Reshaping a nanobody against a bacterial carrier domain

The target is a carrier domain-containing protein from Myxococcota: MDRTKLLVFFHAEASEIAERDLGHATEDTLIADLGLDSLSVLELVGSLERELALELPTEALDGVETIGQLFDVIEARAPHARAS

The starting binder is a nanobody: QVQLVESGGGLVQAGGSLRLSCAASGLTSSPFAMGWFRQAPGKEREFVAAIGLFGVTEYADSVKGRFTISRDNSKNTQYLQMNSLKPEDTAVYYCAALVSRTGRSPGEYDYWGQGTQVTVSS

Here is the predicted structure of the unmutated complex.
């Protein structure tokens, strides 16, 4: 999944969990600045795992602050990264 | 053995400040969340503040604008800066950590410290 499509998906999912439009976000946006609480963030991670069919363990997320950093982790773990 | 050790408690005048620290040892992975709870005599333990994934923070309404939680992931240490303290903030403050994704109940933390006393005199 390219980064532009991933950003659109992320924004839509985060907005749905927050039950409001989170506005324009970029890969440089801090996830903590989106206005989600801890439980909503955990729900968002779970939703991403289910939609993208991948695992995002806490260790892989250590040090992630921006949306772009999260996408780096997702790309490293995506099943298609290992496809023939 | 996982241990959470609180420090920084003590006696302070109303309007004053304290900074609590919680150092975690024995963790094999980064926690989902670290938090502070407090318990005054004769009362139930109540939530104070938490910091979770991506640095997302939460605060009880009673402390918003006065308390700030932060975390140093390189040290598995969290801090609670408590400003504009009131006598109502008097309690034992407990550090807690949520590290498990399996068997986890929402709102429950896996590990707890022994507590540190904060006393705010008028």
């Amino acid at each position: 999944m390219d980064r532009t499509k991933l950003l659109v998906f992320f924004h839509a999912e985060a907005s749905e969990i927050a039950e409001r439009d989170l506005g324009h976000a970029t890969e440089d946006t801090l996830i903590a600045d989106l206005g989600l609480d801890s439980l909503s963030v955990l729900e968002l991670v779970g939703s991403l795992e289910r939609e993208l069919a991948l695992e995002l363990p806490t260790e892989a997320l250590d040090g992630v602050e921006t949306i772009g950093q999260l996408f780096d982790v997702i790309e490293a773990r995506a099943p298609h990264a290992r496809a023939s | 053995q996982v241990q959470l050790v609180e420090s920084g408690g003590g006696l302070v005048q109303a309007g004053g400040s304290l900074r609590l620290s919680c150092a975690a040892s024995g963790l094999t992975s980064s926690p989902f969340a670290m938090g502070w709870f407090r318990q005054a005599p004769g009362k139930e333990r109540e939530f104070v503040a938490a910091i979770g994934l991506f640095g997302v923070t939460e605060y009880a309404d009673s402390v918003k604008g006065r308390f700030t939680i932060s975390r140093d992931n390189s040290k598995n240490t969290q801090y609670l800066q408590m400003n504009s303290l009131k006598p109502e903030d008097t309690a034992v403050y407990y550090c807690a950590a949520l590290v498990s994704r399996t068997g986890r109940s929402p709102g429950e933390y896996d590990y707890w410290g022994q507590g540190t006393q904060v006393t705010v005199s008028s």

Residues are numbered sequentially along each chain, not by an antibody scheme. The site is mostly helical, with a hydrophobic patch (the target's Ile31, Val41, Leu42, Val45, Leu61 and Val64) bordered by acidic residues such as Asp37, Glu49 and Asp62. All structures and binding changes here come from computer prediction, not measurement. Each variant is compared with its parent, the best design up to that point.

Consider Ser30→Tyr/Glu58→Val. Predicted affinity is lower than the parent's. In the parent, CDR1's Ser30 rests on the target's Thr58 and hydrogen-bonds to Asp62, while CDR2's Glu58 hydrogen-bonds to the backbone of the target's Ser38. Valine removes a negative charge near the target's Asp37, but cannot make that bond. The variant cannot be placed reliably, so its new contacts are unknown.

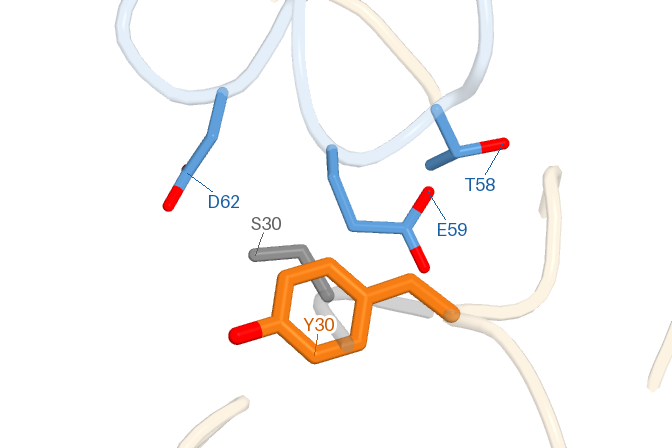
Ser30→Tyr beside the target's Thr58, Glu59 and Asp62, with the old side chain gray, the new one orange and target residues blue. In every panel, a dashed line is a polar contact in that particular model; the discussion ignores those that don't recur across predictions.

With Pro31→Ala/Phe54→Ile, computed affinity worsens sharply. The binder's Pro31 only grazes the target's Thr58, but Phe54, in CDR2, lies against Ile31, Val41, Val45, Leu61 and Val64. No trustworthy complex emerges. Isoleucine may be too small to replace the ring, though losing proline could also loosen CDR1.

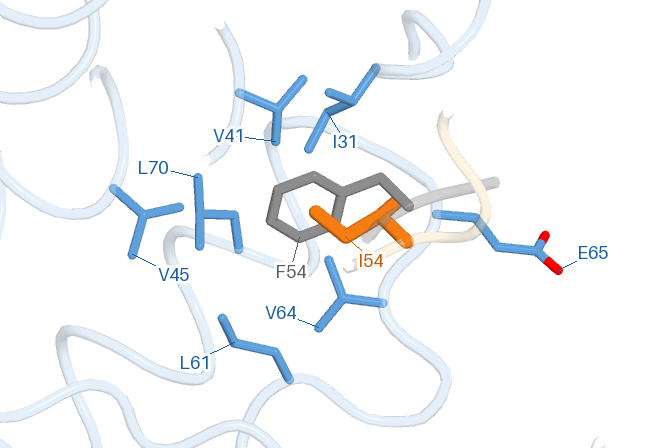
Phe54→Ile among the target's Ile31, Val41, Val45, Leu61 and Val64.

For Phe32→Ser/Val56→Gln/Arg101→Met, we'd expect much weaker binding. The parent's Phe32 touches the target's Leu42, Val56 meets Ala32, Asp37 and Val41, and CDR3's Arg101 forms a salt bridge with Glu49. Two hydrophobic side chains turn polar and a charge pair goes. Any of these could matter, and the variant's position is uncertain.

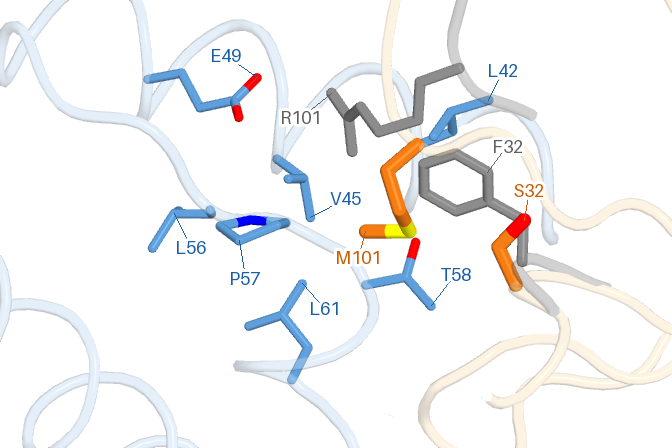
Arg101→Met and Phe32→Ser, overlaid on the parent's pose, near the target's Leu42, Val45 and Glu49.

With Phe54→Tyr/Arg101→Gln, the binder is predicted to hold the target far less avidly. Tyrosine brings a hydroxyl to a hydrophobic patch, where it may lack a partner, and neutral glutamine cannot keep the salt bridge to the target's Glu49. Without a dependable structure, both remain possible causes.

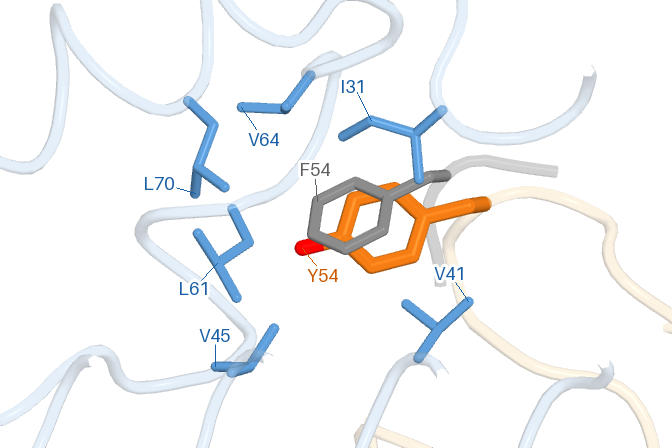
Phe54→Tyr among the target's Ile31, Val41, Val45 and Leu61.

Modelled binding after Val56→Thr/Glu58→Arg deteriorates greatly. Arginine looks a natural partner for the target's Asp37, yet no convincing arrangement appears. It cannot accept a hydrogen bond from the target's Ser38 backbone as glutamate can, and threonine adds polarity beside the target's Val41.

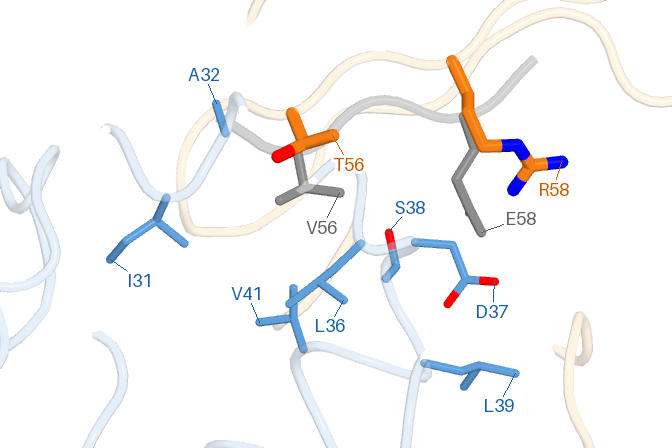
Val56→Thr and Glu58→Arg near the target's Ala32, Asp37, Ser38 and Val41.

Take Phe32→Tyr/Gly52→Thr. Predicted affinity falls steeply. The binder's Gly52, in CDR2, just brushes the target's Ser38, and a branched side chain may crowd that spot. Tyrosine also adds a hydroxyl to the ring that meets the target's Leu42. The placement is too uncertain to test either idea.

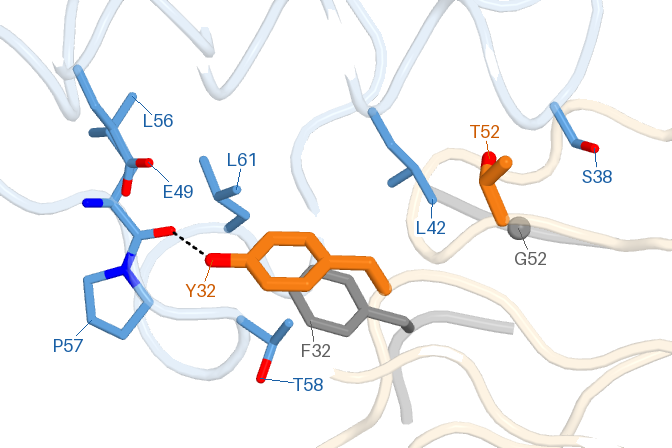
Phe32→Tyr and Gly52→Thr near the target's Ser38, Leu42 and Leu61.

With Ser30→Arg/Gly52→Asn, computed affinity worsens. Arginine could in principle pair with the target's Glu59 or Asp62, but no reliable complex supports that. It replaces a compact hydrogen-bonding residue, while asparagine puts bulk next to the target's Ser38.

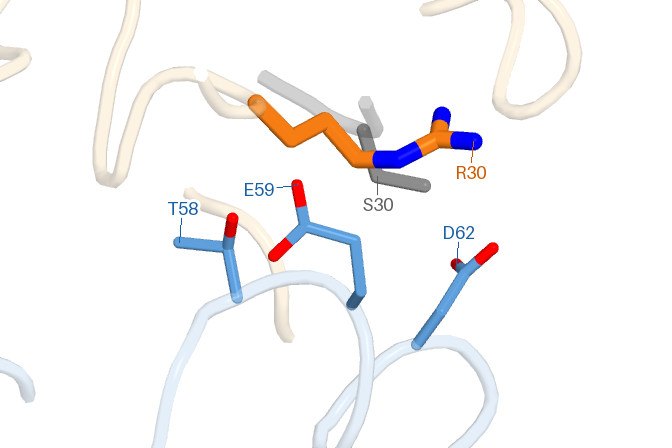
Ser30→Arg beside the target's Thr58, Glu59 and Asp62.

For Ser30→Asp/Phe54→Leu/Glu58→Lys, expected binding is far weaker. Aspartate may be repelled by the target's Asp62, leucine offers the hydrophobic patch less surface, and lysine cannot accept the bond from the target's Ser38. These are chemical inferences, since the variant finds no clear seat.

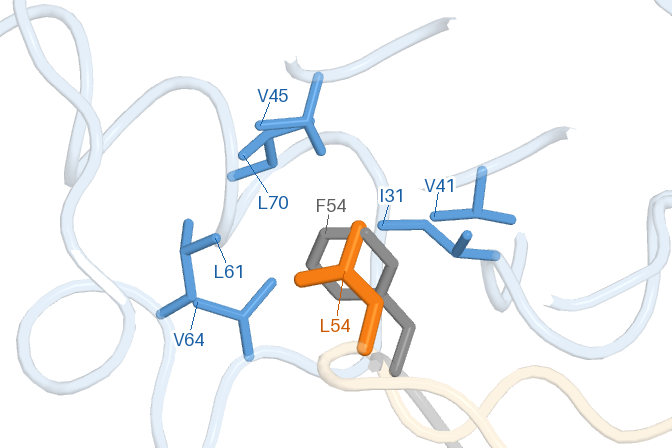
Phe54→Leu among the target's Ile31, Val41, Val45 and Leu61.

With Phe32→Leu/Phe54→Ser/Arg101→Glu, the binder is predicted to grip much less tightly. Two rings leave the hydrophobic patch, and the partner of the target's Glu49 becomes a like charge. How this variant would sit is unresolved.

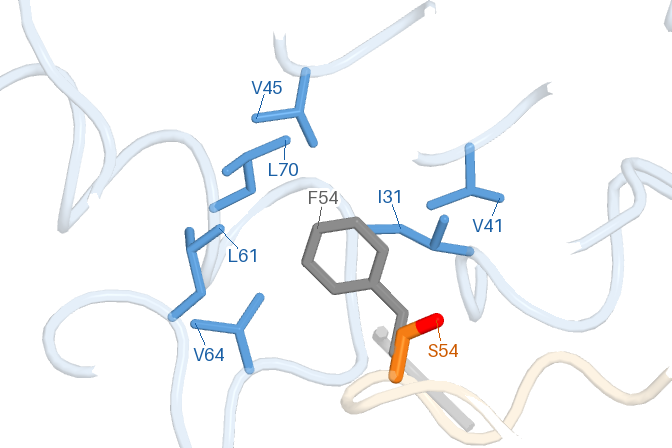
Phe54→Ser, overlaid on the parent's pose, among the target's Ile31, Val41, Val45 and Leu61.

Modelled binding after Leu53→Met/Glu58→Trp/Arg101→Tyr deteriorates markedly. The parent's Leu53, in CDR2, touches the target's Val41 and Leu61, and methionine is a fairly mild replacement. The two rings displace the polar links to the target's Ser38 and Glu49, with no credible structure to show any packing in return.

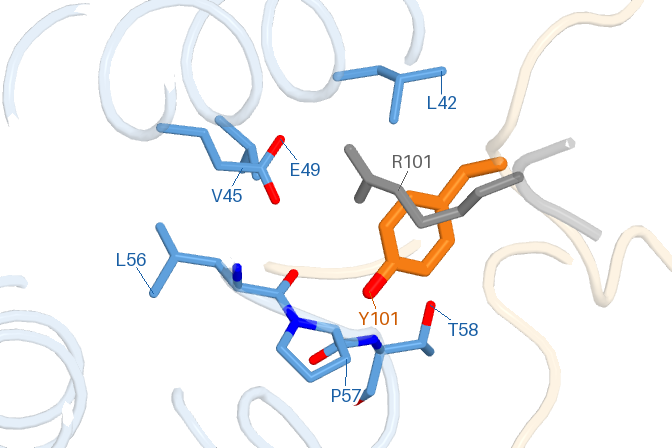
Arg101→Tyr, overlaid on the parent's pose, near the target's Leu42, Val45 and Glu49.

Consider Ser29→Pro/Phe54→Tyr/Glu58→Ile. Predicted affinity is greatly lowered. The binder's Ser29, in CDR1, hardly reaches the target's Glu59, so proline may mainly affect loop shape. The complex is again ill-defined, and the hydroxyl in the patch and the missing bond to the target's Ser38 are both suspects.

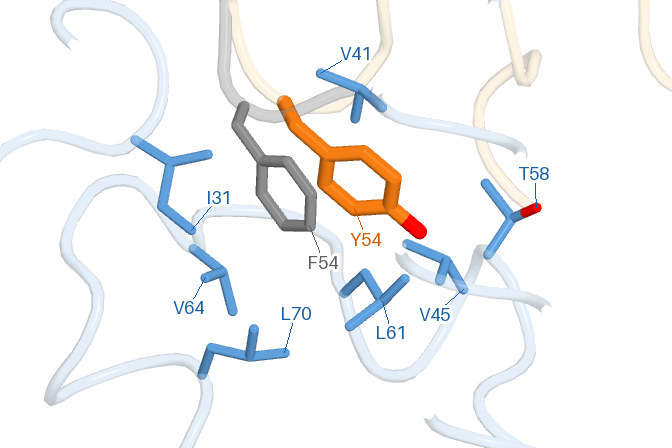
Phe54→Tyr, overlaid on the parent's pose, among the target's Ile31, Val41, Leu61 and Val64.

With Phe32→Trp/Leu53→Ile, computed affinity improves greatly. Where the binder's Phe32 met only Leu42, Trp32 also reaches the target's Val45, Thr58 and Leu61. Ile53 keeps the target's Val41 but gives up Leu61, perhaps making room for the larger ring. The binder also gains a backbone hydrogen bond from Ser30 to the target's Thr58, and a salt bridge from Lys75 to Asp62. Fuller coverage of the patch plausibly explains the gain, and this variant becomes the parent.

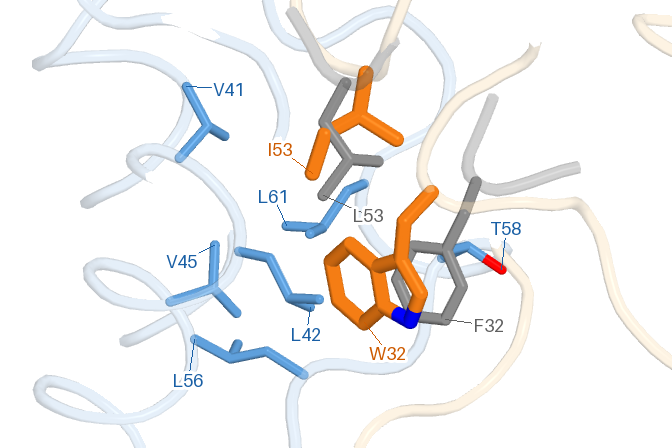
Phe32→Trp and Leu53→Ile against the target's Val41, Leu42, Val45, Thr58 and Leu61.

For Ile53→Leu/Glu58→Leu, we'd expect binding far weaker than the new parent's. Leu53 regains the target's Leu61 while Trp32 loses it, suggesting that the two compete for space. The binder's Leu58 still touches the target's Asp37 but drops the hydrogen bonds to Ser38's backbone and side chain, and the Lys75 salt bridge goes too. Either substitution could be responsible.

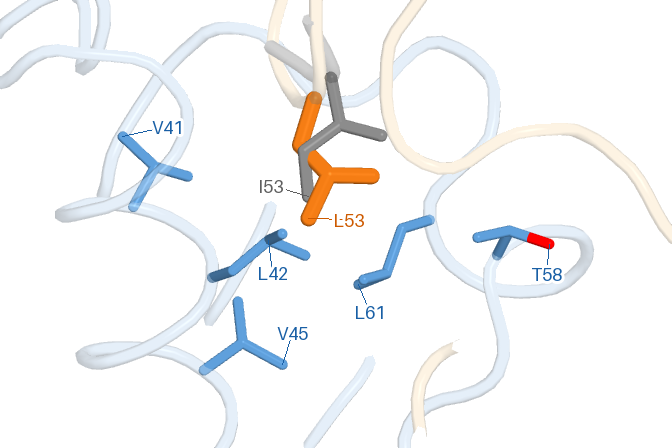
Ile53→Leu near the target's Val41, Leu42 and Leu61.

With Ser30→Pro/Gly55→Asn/Arg101→Trp, the binder is predicted to bind more avidly. Pro30 keeps the backbone bond to the target's Thr58, loses one to Glu59, and nestles against both. In CDR2, Gly55 only skimmed the target's Ala32, whereas Asn55 hydrogen-bonds to Glu65. Trp101 trades the Glu49 salt bridge for packing on the target's Leu42 and Val45, and the binder's Ile53 now reaches Leu42 too. The new contacts seem to outweigh losing both this bridge and Lys75's, and all three substitutions carry forward.

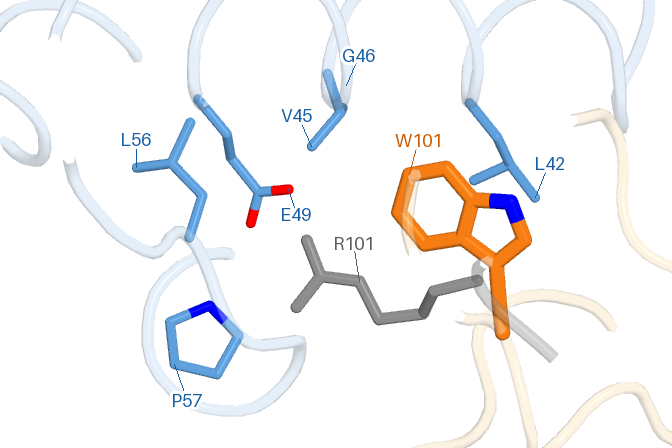
Arg101→Trp near the target's Leu42, Val45 and Glu49.

Modelled binding after Gly52→Ala/Glu58→Asp improves. Ala52 sets a methyl group against the target's Ser38, perhaps filling a space too tight for threonine or asparagine. The shorter Asp58 keeps both hydrogen bonds to Ser38 and now packs against it, though it remains near the like-charged Asp37. The binder's Val56 loses touch with Ser38, while Leu98 in CDR3 picks up the target's Leu42. This variant becomes the parent.

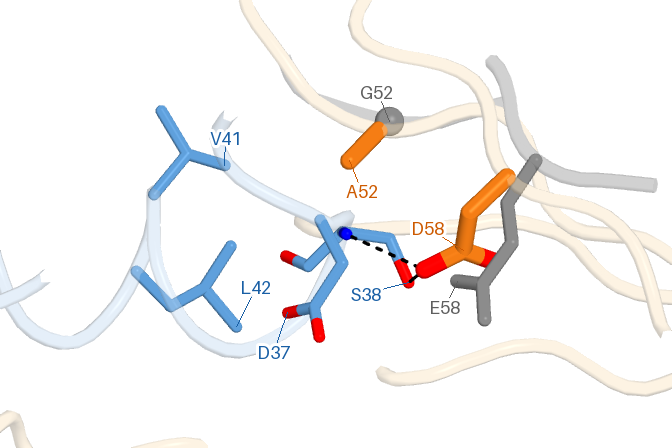
Glu58→Asp and Gly52→Ala near the target's Asp37, Ser38, Val41 and Leu42.

Take Trp32→Glu/Phe54→Tyr/Trp101→Val. Predicted affinity drops sharply. The binder's Glu32 and Val101 each retain only the target's Leu42, and Tyr54 misses Leu70, which the parent's Phe54 reaches. The binder's Pro30 comes away from Thr58 and Ser29 from Glu59. A new hydrogen bond from the binder's Asn73 to Asp62 apparently cannot offset so much lost packing.

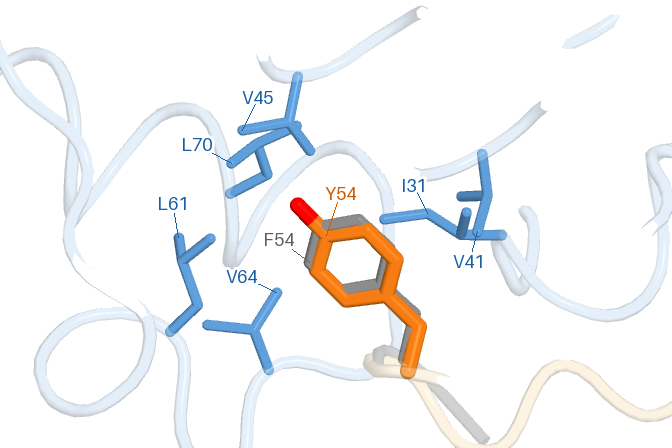
Phe54→Tyr among the target's Ile31, Val41, Leu61, Val64 and Leu70.

The best design carries Ser30→Pro/Phe32→Trp/Gly52→Ala/Leu53→Ile/Gly55→Asn/Glu58→Asp/Arg101→Trp. Its interface is modelled with confidence, and it is predicted to bind far better than the starting nanobody: QVQLVESGGGLVQAGGSLRLSCAASGLTSPPWAMGWFRQAPGKEREFVAAIAIFNVTDYADSVKGRFTISRDNSKNTQYLQMNSLKPEDTAVYYCAALVSWTGRSPGEYDYWGQGTQVTVSS

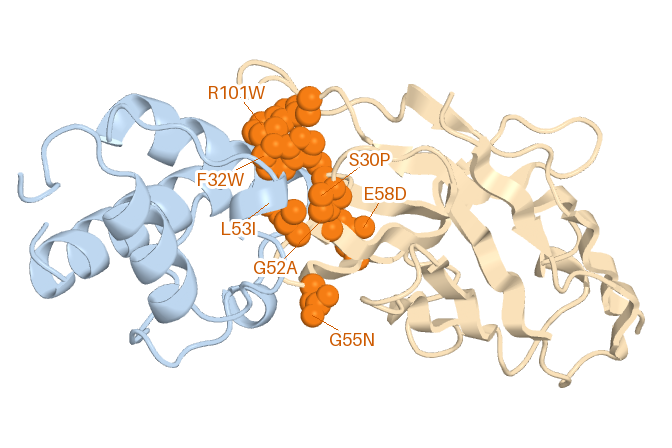
The final complex, with the target pale blue, the binder pale orange and the changed side chains as orange spheres.

The predictions favor covering this target's hydrophobic patch with large rings, though no substitution was tested alone. The binder's Phe54 spans the target's Ile31, Val41, Val45, Leu61, Val64 and Leu70, and every variant replacing it, even with tyrosine, fares far worse. Tryptophans at binder positions 32 and 101 cover the target's Leu42 and Val45, with the nonpolar Ile53 and Val56 packing alongside.

Around the edge, the predictions favor compact residues on the binder: proline at 30 against the target's Thr58, alanine at 52 against Ser38, asparagine at 55 for Glu65, and a carboxylate at 58 to hydrogen-bond with Ser38. They argue against small or charged replacements for the rings, larger side chains at 52, and hydrophobic or basic residues at 58. Despite the target's acidic rim, no variant that introduces a positive charge is predicted to bind better.